# Mutational analysis of a nanobody designed against TusA

The target is the bacterial sulfurtransferase TusA.

Target sequence: MSGEQKQVNRELDVRGAKCPMPIVRARQEVQRMAVGEVLRVVATDPGSVNDFKGWVQTAKNVELVKQEETIDANGQRLYIHYLRRIA

Starting nanobody, numbered sequentially rather than by an antibody scheme: EVQVVESGGGLVQPGGSLRLSCAASGFSSDVVYNNIAWYRQAPGNQHERVAIIFNSGNAHYPDSVKGRFTISRDNAKNTGYLQMNSLKSEDTAVYYCAREVFLRSSPNWYEYWGQGTQVTVSS

Co-folded model of the target and the binder:
Amino acid sequence: MSGEQKQVNRELDVRGAKCPMPIVRARQEVQRMAVGEVLRVVATDPGSVNDFKGWVQTAKNVELVKQEETIDANGQRLYIHYLRRIA
Amino acid sequence: EVQVVESGGGLVQPGGSLRLSCAASGFSSDVVYNNIAWYRQAPGNQHERVAIIFNSGNAHYPDSVKGRFTISRDNAKNTGYLQMNSLKSEDTAVYYCAREVFLRSSPNWYEYWGQGTQVTVSS
């Protein structure tokens, strides 16, 4: 049985923002999501990787699905965080 | 090939209990996140999600079944369970298991469905 492909429910662009602003923006966005929805966060701050890991360890309403690193068309390194609202 | 197979449906009297199982196989090693959700559909109605258990083990239920249904998972067996207690005639439906997975190599996620199992609550 082949799976049905789905797209993430929301995207949040926080490129250029530094600690703690990527977390602040993501927390605000998660509060607007329905339980089960997925948020894709695009950041340039390398510190965001550990910040999101730390945040979801204490948060009761969100979990971290995965994290990615990639490079955009201009050579800028991106850190991508996928979050799912769970409560 | 991914397979999702429900079992455990049947006929039960009001107030009774049933335990549904959702066995899955064939996921690639590229899967990094796997949810289990149960949906139901009665004739003439849209699908209703009645339980979801996230990759973390946290669960969520709508008010219509909260306190009566409990979802759980056994990751070693790739199997999810829905314990349904205090069943009512309104719970009569085909119950479907869905697996939502994220791959390491894709920005999208995939949803795999079983074929459904009938639950009938009737005196």
């Amino acid at each position: 049985m082949s799976g049905e492909q789905k797209q993430v429910n929301r995207e949040l662009d926080v490129r250029g923002a530094k600690c703690p602003m990527p977390i602040v923006r993501a927390r605000q966005e998660v509060q607007r999501m329905a339980v089960g929805e997925v948020l894709r966060v695009v950041a340039t701050d390398p510190g965001s990787v550990n910040d999101f890991k730390g945040w979801v360890q204490t948060a009761k309403n969100v979990e971290l699905v995965k994290q990615e690193e990639t490079i955009d068309a201009n050579g800028q390194r991106l850190y991508i965080h996928y979050l799912r609202r769970i409560a | 090939e991914v397979q999702v197979v429900e079992s455990g449906g049947g006929l039960v009297q009001p107030g009774g209990s049933l335990r549904l199982s959702c066995a899955a196989s064939g996921f690639s090693s590229d899967v990094v996140y796997n949810n289990i959700a149960w949906y139901r559909q009665a004739p003439g109605n849209q699908h209703e999600r009645v339980a979801i258990i996230f990759n973390s083990g946290n669960a969520h239920y709508p008010d219509s079944v909260k306190g009566r249904f409990t979802i759980s998972r056994d990751n070693a067996k790739n199997t999810g369970y829905l314990q349904m207690n205090s069943l009512k005639s309104e719970d009569t439906a085909v119950y479907y298991c869905a697996r939502e997975v994220f791959l390491r190599s894709s920005p999208n996620w995939y949803e795999y469905w079983g074929q459904g199992t009938q639950v009938t609550v009737s005196s």

All structures and effects on binding described here are computational predictions, not measurements.

## 1. Positions 56, 102 and 110

The first design combines p.Ser56Tyr in CDR2 with p.Phe102Lys and p.Tyr110Phe in CDR3, and predicted affinity falls far below that of the starting nanobody. Originally, binder Ser56 hydrogen-bonds to target Glu63, Phe102 rests against target Val38 and Val65, and Tyr110 lies against target Gln5. The variant cannot be placed reliably on TusA. Putting a charged lysine against the valines is plausibly costly, although the combination does not isolate it.

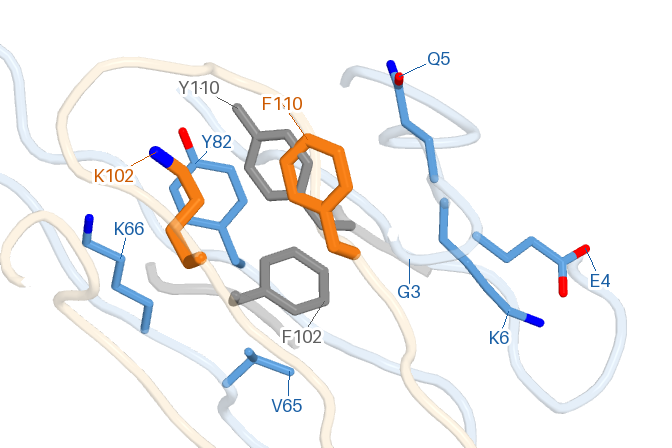
Mutations p.Tyr110Phe and p.Phe102Lys near target Gln5, Val65 and Lys66, with old side chains gray, new ones orange and target residues blue. Each close-up shows one of several predicted models, with close polar atoms joined by dashes; the text goes by what most predictions agree on, which may be fewer bonds.

## 2. Positions 33, 109 and 110

With p.Tyr33Met in CDR1 and p.Trp109Asp and p.Tyr110Thr in CDR3, the nanobody is predicted to bind much more weakly than the starting design. Binder Tyr33 originally hydrogen-bonds to target Glu63 and Arg84, while Trp109 covers target Lys6, Gln7, Val8 and Val38. No dependable binding mode emerges. Removing these aromatic rings together with that of Tyr110 probably sacrifices too much contact surface.

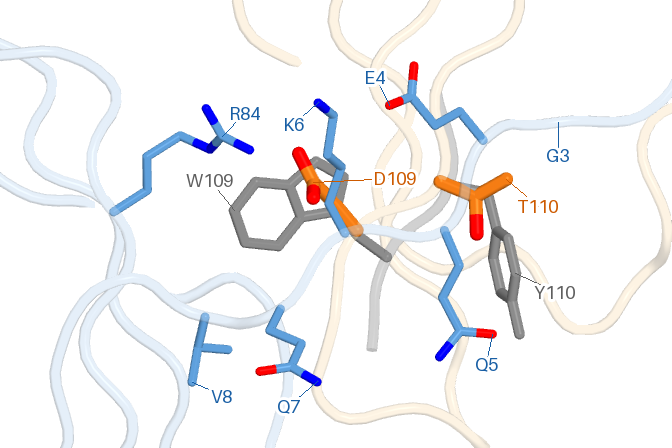
Mutations p.Trp109Asp and p.Tyr110Thr, overlaid on the earlier pose beside target Gly3 through Val8.

## 3. Position 32

The CDR1 mutation p.Val32Ile raises predicted affinity. Both side chains lie against Lys66, on a target strand. Isoleucine's extra carbon may fit the aliphatic part of the lysine better, although no new contact accounts for the gain. This becomes the best design so far, and Ile32 is carried forward.

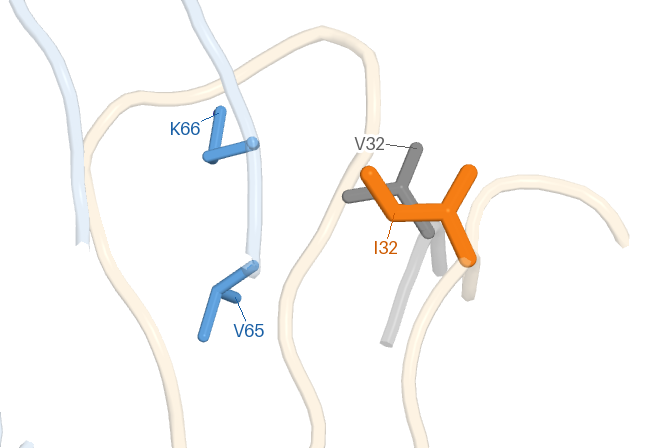
Mutation p.Val32Ile beside target Val65 and Lys66.

## 4. Position 33

Adding p.Tyr33Leu to the best design so far lowers predicted affinity. Tyrosine fits against target Glu63, Val65 and Arg84 and hydrogen-bonds to the charged pair, whereas leucine holds no lasting contact. Binder Ser56 also loses its hydrogen bond to target Glu63. A shorter, purely hydrophobic side chain seems ill suited to this partly charged patch.

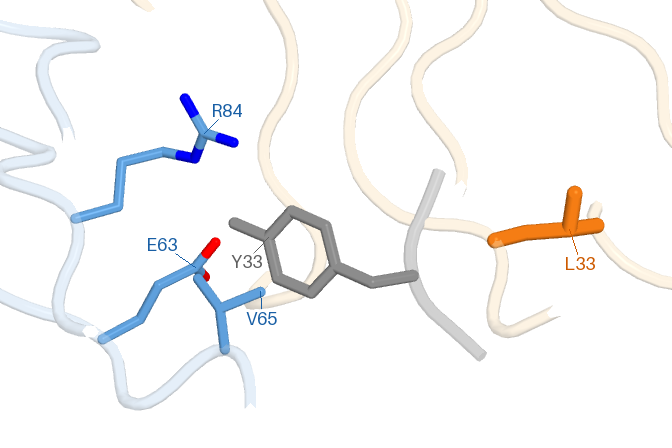
Mutation p.Tyr33Leu with target Glu63, Val65 and Arg84.

## 5. Position 54, asparagine

Predicted affinity falls sharply with p.Phe54Asn in CDR2. The phenylalanine ring sits against target Val35, Gly36, Arg84 and Ile86, where strands meet loops. With asparagine, the complex has no reliable arrangement, suggesting that a small polar amide cannot replace this broad nonpolar contact.

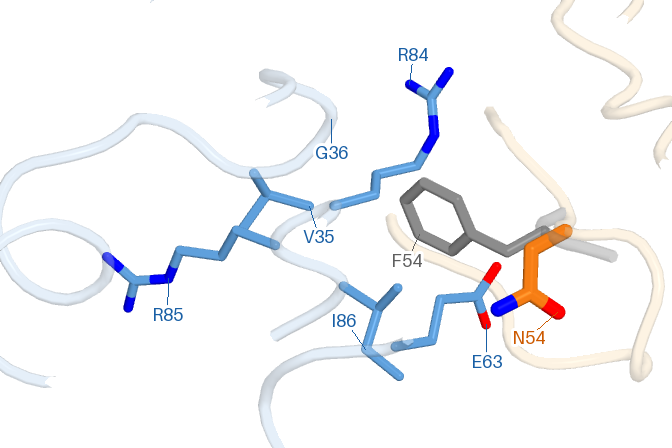
Mutation p.Phe54Asn, superimposed on the earlier pose near target Val35, Gly36, Arg84 and Ile86.

## 6. Position 54, serine

The p.Phe54Ser design is predicted to bind far more weakly than the best design so far. Its position on TusA is uncertain. Serine is smaller still than asparagine and presumably leaves the surface between target Val35 and Ile86 uncovered.

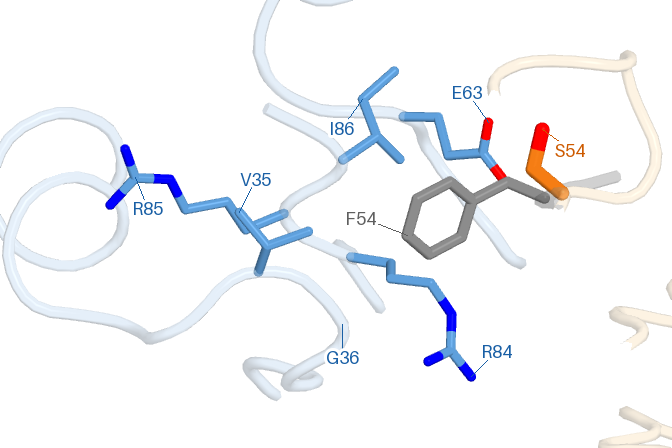
Mutation p.Phe54Ser, overlaid on the earlier pose near target Val35, Arg84 and Ile86.

## 7. Positions 55, 59 and 103

When p.Asn55Arg and p.Ala59Thr in CDR2 accompany p.Leu103Tyr in CDR3, predicted affinity rises. Binder Asn55 only grazes target Glu63, but the longer arginine donates hydrogen bonds to the backbone of target Leu64 and Val65. Its neighbour Ser56 gains a backbone hydrogen bond to target Glu63. Binder position 59 makes no persistent contact before or after, and position 103 keeps its backbone hydrogen bond to target Lys66. Arginine makes the most visible difference, but its contribution is not isolated. All three mutations are carried forward.

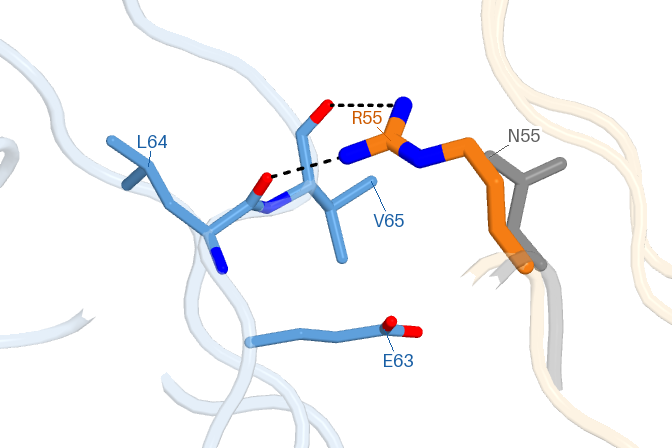
Mutation p.Asn55Arg alongside target Glu63, Leu64 and Val65.

## 8. Positions 54, 111 and 112

Combining p.Phe54Val with the CDR3 mutations p.Glu111Tyr and p.Tyr112His causes a large fall in predicted affinity. In the best design so far, Glu111 forms a salt bridge with target Lys6, and Tyr112 lies over target Ser2 and Gly3. The variant lacks both the glutamate charge and the ring at position 54, and adopts no well-defined binding mode. Any of the mutations could contribute.

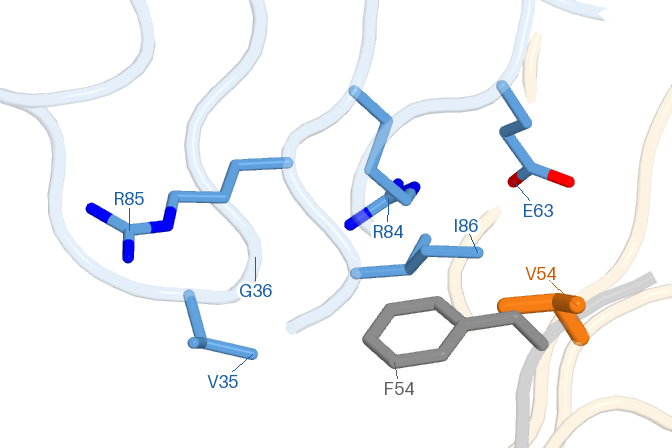
Mutation p.Phe54Val with target Val35, Gly36, Arg84 and Ile86.

## 9. Position 54, valine

On its own, p.Phe54Val greatly lowers predicted affinity. Again the nanobody cannot be positioned with confidence, so this mutation suffices for a loss like that of the preceding design. Hydrophobicity alone appears insufficient: the short, branched valine probably cannot span the surface that phenylalanine covers.

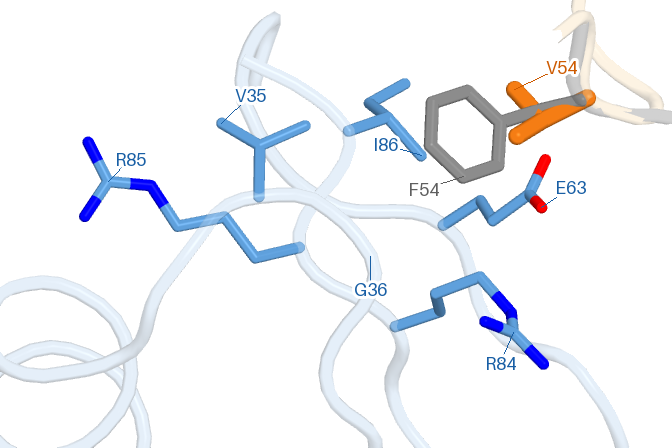
Mutation p.Phe54Val, superimposed on the earlier pose near target Val35, Arg84 and Ile86.

## 10. Position 55

With p.Arg55Gly in CDR2, the design is predicted to bind much more weakly. Glycine has no side chain to reach the backbone of target Leu64 and Val65, and no trustworthy complex results. Yet the earlier Asn55 also lacks those hydrogen bonds and still supports a defined interface. Glycine may therefore additionally loosen the loop that presents binder Phe54.

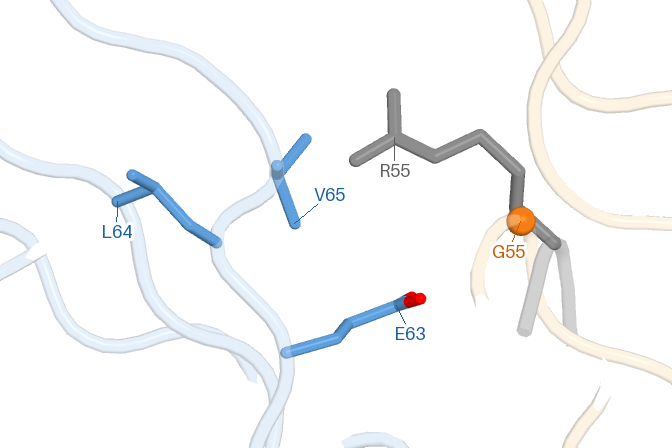
Mutation p.Arg55Gly beside target Glu63, Leu64 and Val65.

## 11. Positions 102, 108 and 109

The CDR3 mutations p.Phe102Met, p.Asn108Gln and p.Trp109Ser together bring predicted affinity steeply down. Met102 retains contact with target Val65 and adds Lys66, while Gln108 stays against target Gln5 but loses the hydrogen bond to it. Ser109 preserves the main-chain hydrogen bond with target Lys6, yet none of tryptophan's packing. Loss of the large indole surface is a likely cause, though it is not tested separately.

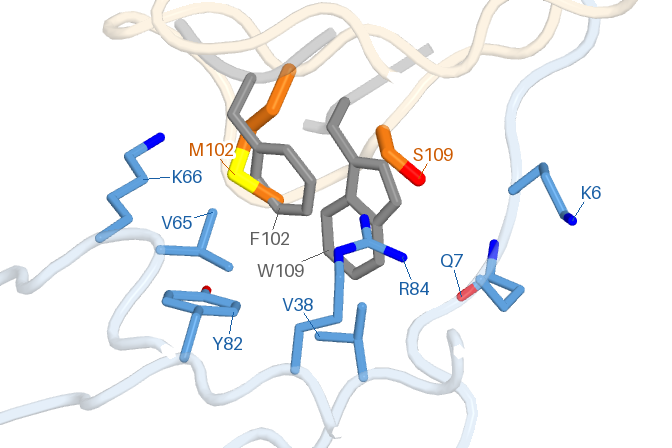
Mutations p.Trp109Ser and p.Phe102Met near target Lys6, Gln7, Val38, Val65 and Lys66.

## 12. Position 54, threonine

Predicted affinity for p.Phe54Thr is far below that of the best design so far. As with asparagine, serine and valine, no reliable placement is found. Threonine resembles valine in shape, reinforcing the inference that the patch around target Gly36 needs a larger side chain.

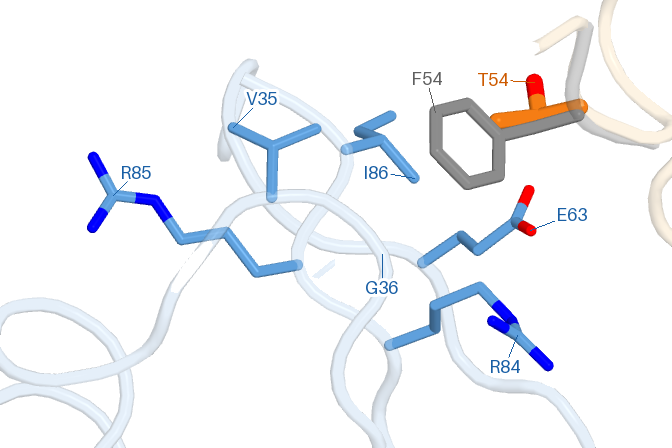
Mutation p.Phe54Thr, overlaid on the earlier pose near target Val35, Gly36 and Ile86.

## 13. Positions 33, 100 and 109

A design carrying p.Tyr33Leu in CDR1 with p.Glu100Ala and p.Trp109Tyr in CDR3 is predicted to bind far more weakly. Leu33 disengages, and Ala100 cannot reproduce glutamate's salt bridge with target Arg84. Tyr109 holds on to target Lys6 but no longer covers Gln7, Val8 or Val38.

Elsewhere, binder Arg55 loses its hydrogen bond to target Leu64, and Tyr110 its contact with target Glu4. Binder Asn34 gains hydrogen bonds to target Glu63 and Arg84 and contact with Val65, apparently too little to compensate. The fall exceeds that for p.Tyr33Leu alone in design 4, suggesting an added cost from one or both CDR3 mutations.

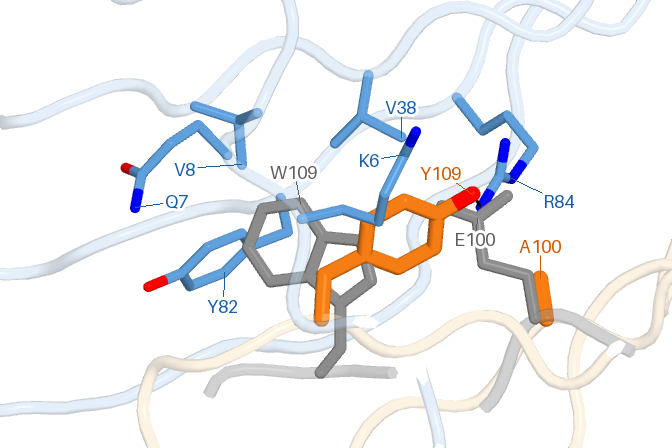
Mutations p.Trp109Tyr and p.Glu100Ala with target Lys6, Val8, Val38 and Arg84.

## 14. Position 35

With p.Asn35Ser in CDR1, the nanobody is predicted to bind more tightly. Asparagine only brushes target Arg84, whereas serine hydrogen-bonds to it. Binder Tyr33 stops packing against that arginine but keeps its hydrogen bond. The compact hydroxyl side chain may be better placed to accept a bond from the guanidinium group. Ser35 joins the best design so far.

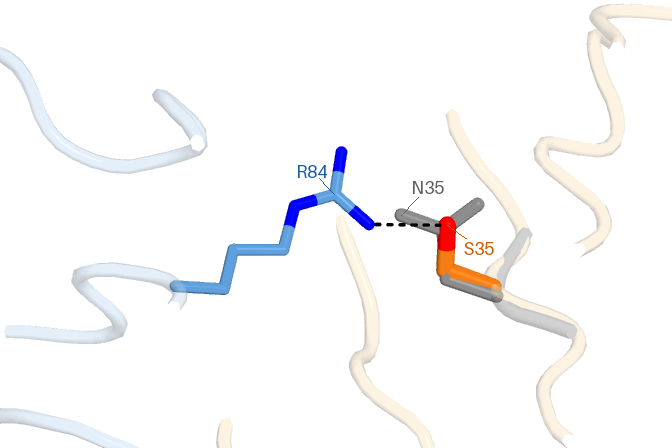
Mutation p.Asn35Ser next to target Arg84.

## 15. Positions 54, 59 and 102

Introducing p.Phe54Tyr and p.Thr59Leu in CDR2 with p.Phe102Met in CDR3 sharply lowers predicted affinity. Tyr54 retains target Arg84 and Ile86 but loses Val35 and Gly36, and binder Tyr33 parts from target Glu63 and Val65. Leu59 stays out of contact. The fall comes even though Met102 adds contacts with target Lys66 and Tyr82, and Arg55 gains a backbone hydrogen bond to target Glu63. The added hydroxyl may displace the ring at position 54, but the accompanying mutations prevent a firm attribution.

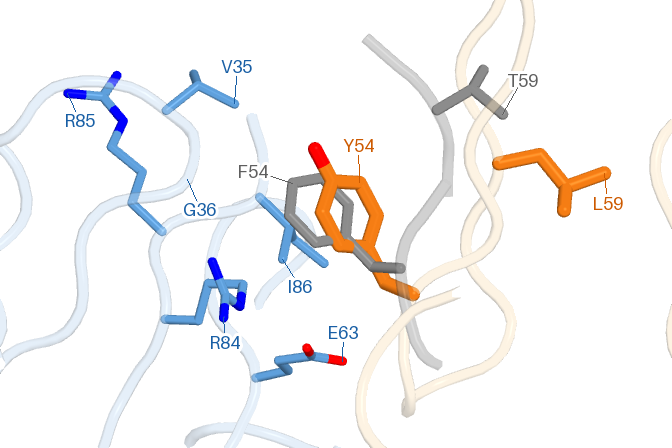
Mutations p.Phe54Tyr and p.Thr59Leu with target Val35, Gly36, Arg84 and Ile86.

## 16. Positions 55, 108 and 111

The reversion p.Arg55Asn, together with p.Asn108Asp and p.Glu111Gln in CDR3, leaves predicted affinity essentially unchanged. Asn55 gives up the hydrogen bonds to target Leu64 and Val65, while Asp108 preserves the bond to target Gln5. Gln111 keeps its main-chain pairing with target Glu4, losing both the salt bridge to target Lys6 and the charge repulsion with Glu4.

Binder Tyr33 trades its hydrogen bond to target Arg84 for packing, Trp109 does the reverse at target Gln7, and Ser56 loses its backbone bond to target Glu63. These effects may offset one another, but the contacts do not settle why. The mutations are not retained.

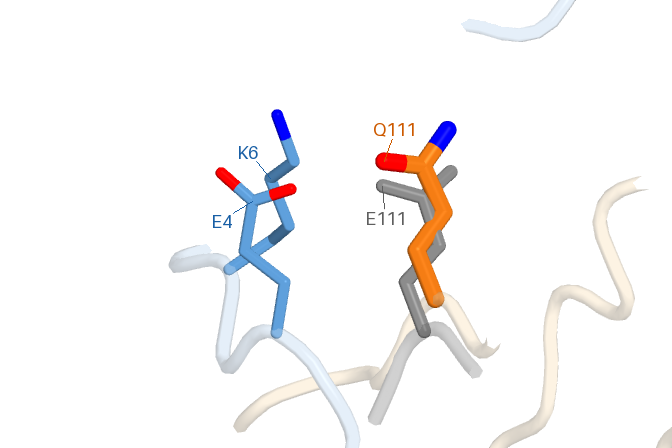
Mutation p.Glu111Gln near target Glu4 and Lys6.

## The final design and what the predictions favor

Design 14 is the best overall and is predicted to bind far more tightly than the starting nanobody, with a confidently modelled interface. It carries p.Val32Ile, p.Asn35Ser, p.Asn55Arg, p.Ala59Thr and p.Leu103Tyr.

Final sequence: EVQVVESGGGLVQPGGSLRLSCAASGFSSDVIYNSIAWYRQAPGNQHERVAIIFRSGNTHYPDSVKGRFTISRDNAKNTGYLQMNSLKSEDTAVYYCAREVFYRSSPNWYEYWGQGTQVTVSS

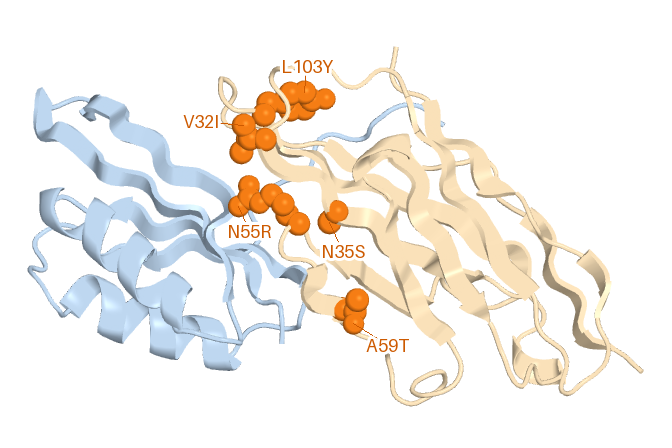
The whole final complex, with TusA pale blue, the nanobody pale orange and side chains that differ from the start as orange spheres.

The predictions favor preserving the binder's aromatic anchors. Phe54, against target Val35, Gly36, Arg84 and Ile86, has the strongest support. Tyr33 offers both a ring and a hydroxyl to the patch around target Glu63. Trp109 links the target's N-terminal loop to its Val38, although it is only ever mutated in combination.

Around these anchors, the predictions favor isoleucine at binder position 32 against target Lys66, and serine at 35 alongside the acidic Glu100 to engage target Arg84. Arginine at 55 reaches the target backbone, though asparagine is tolerated there in at least one combination. They disfavor small residues at 54, whether polar or hydrophobic, leucine at 33, glycine at 55, and combinations that shrink Trp109 or replace Phe102.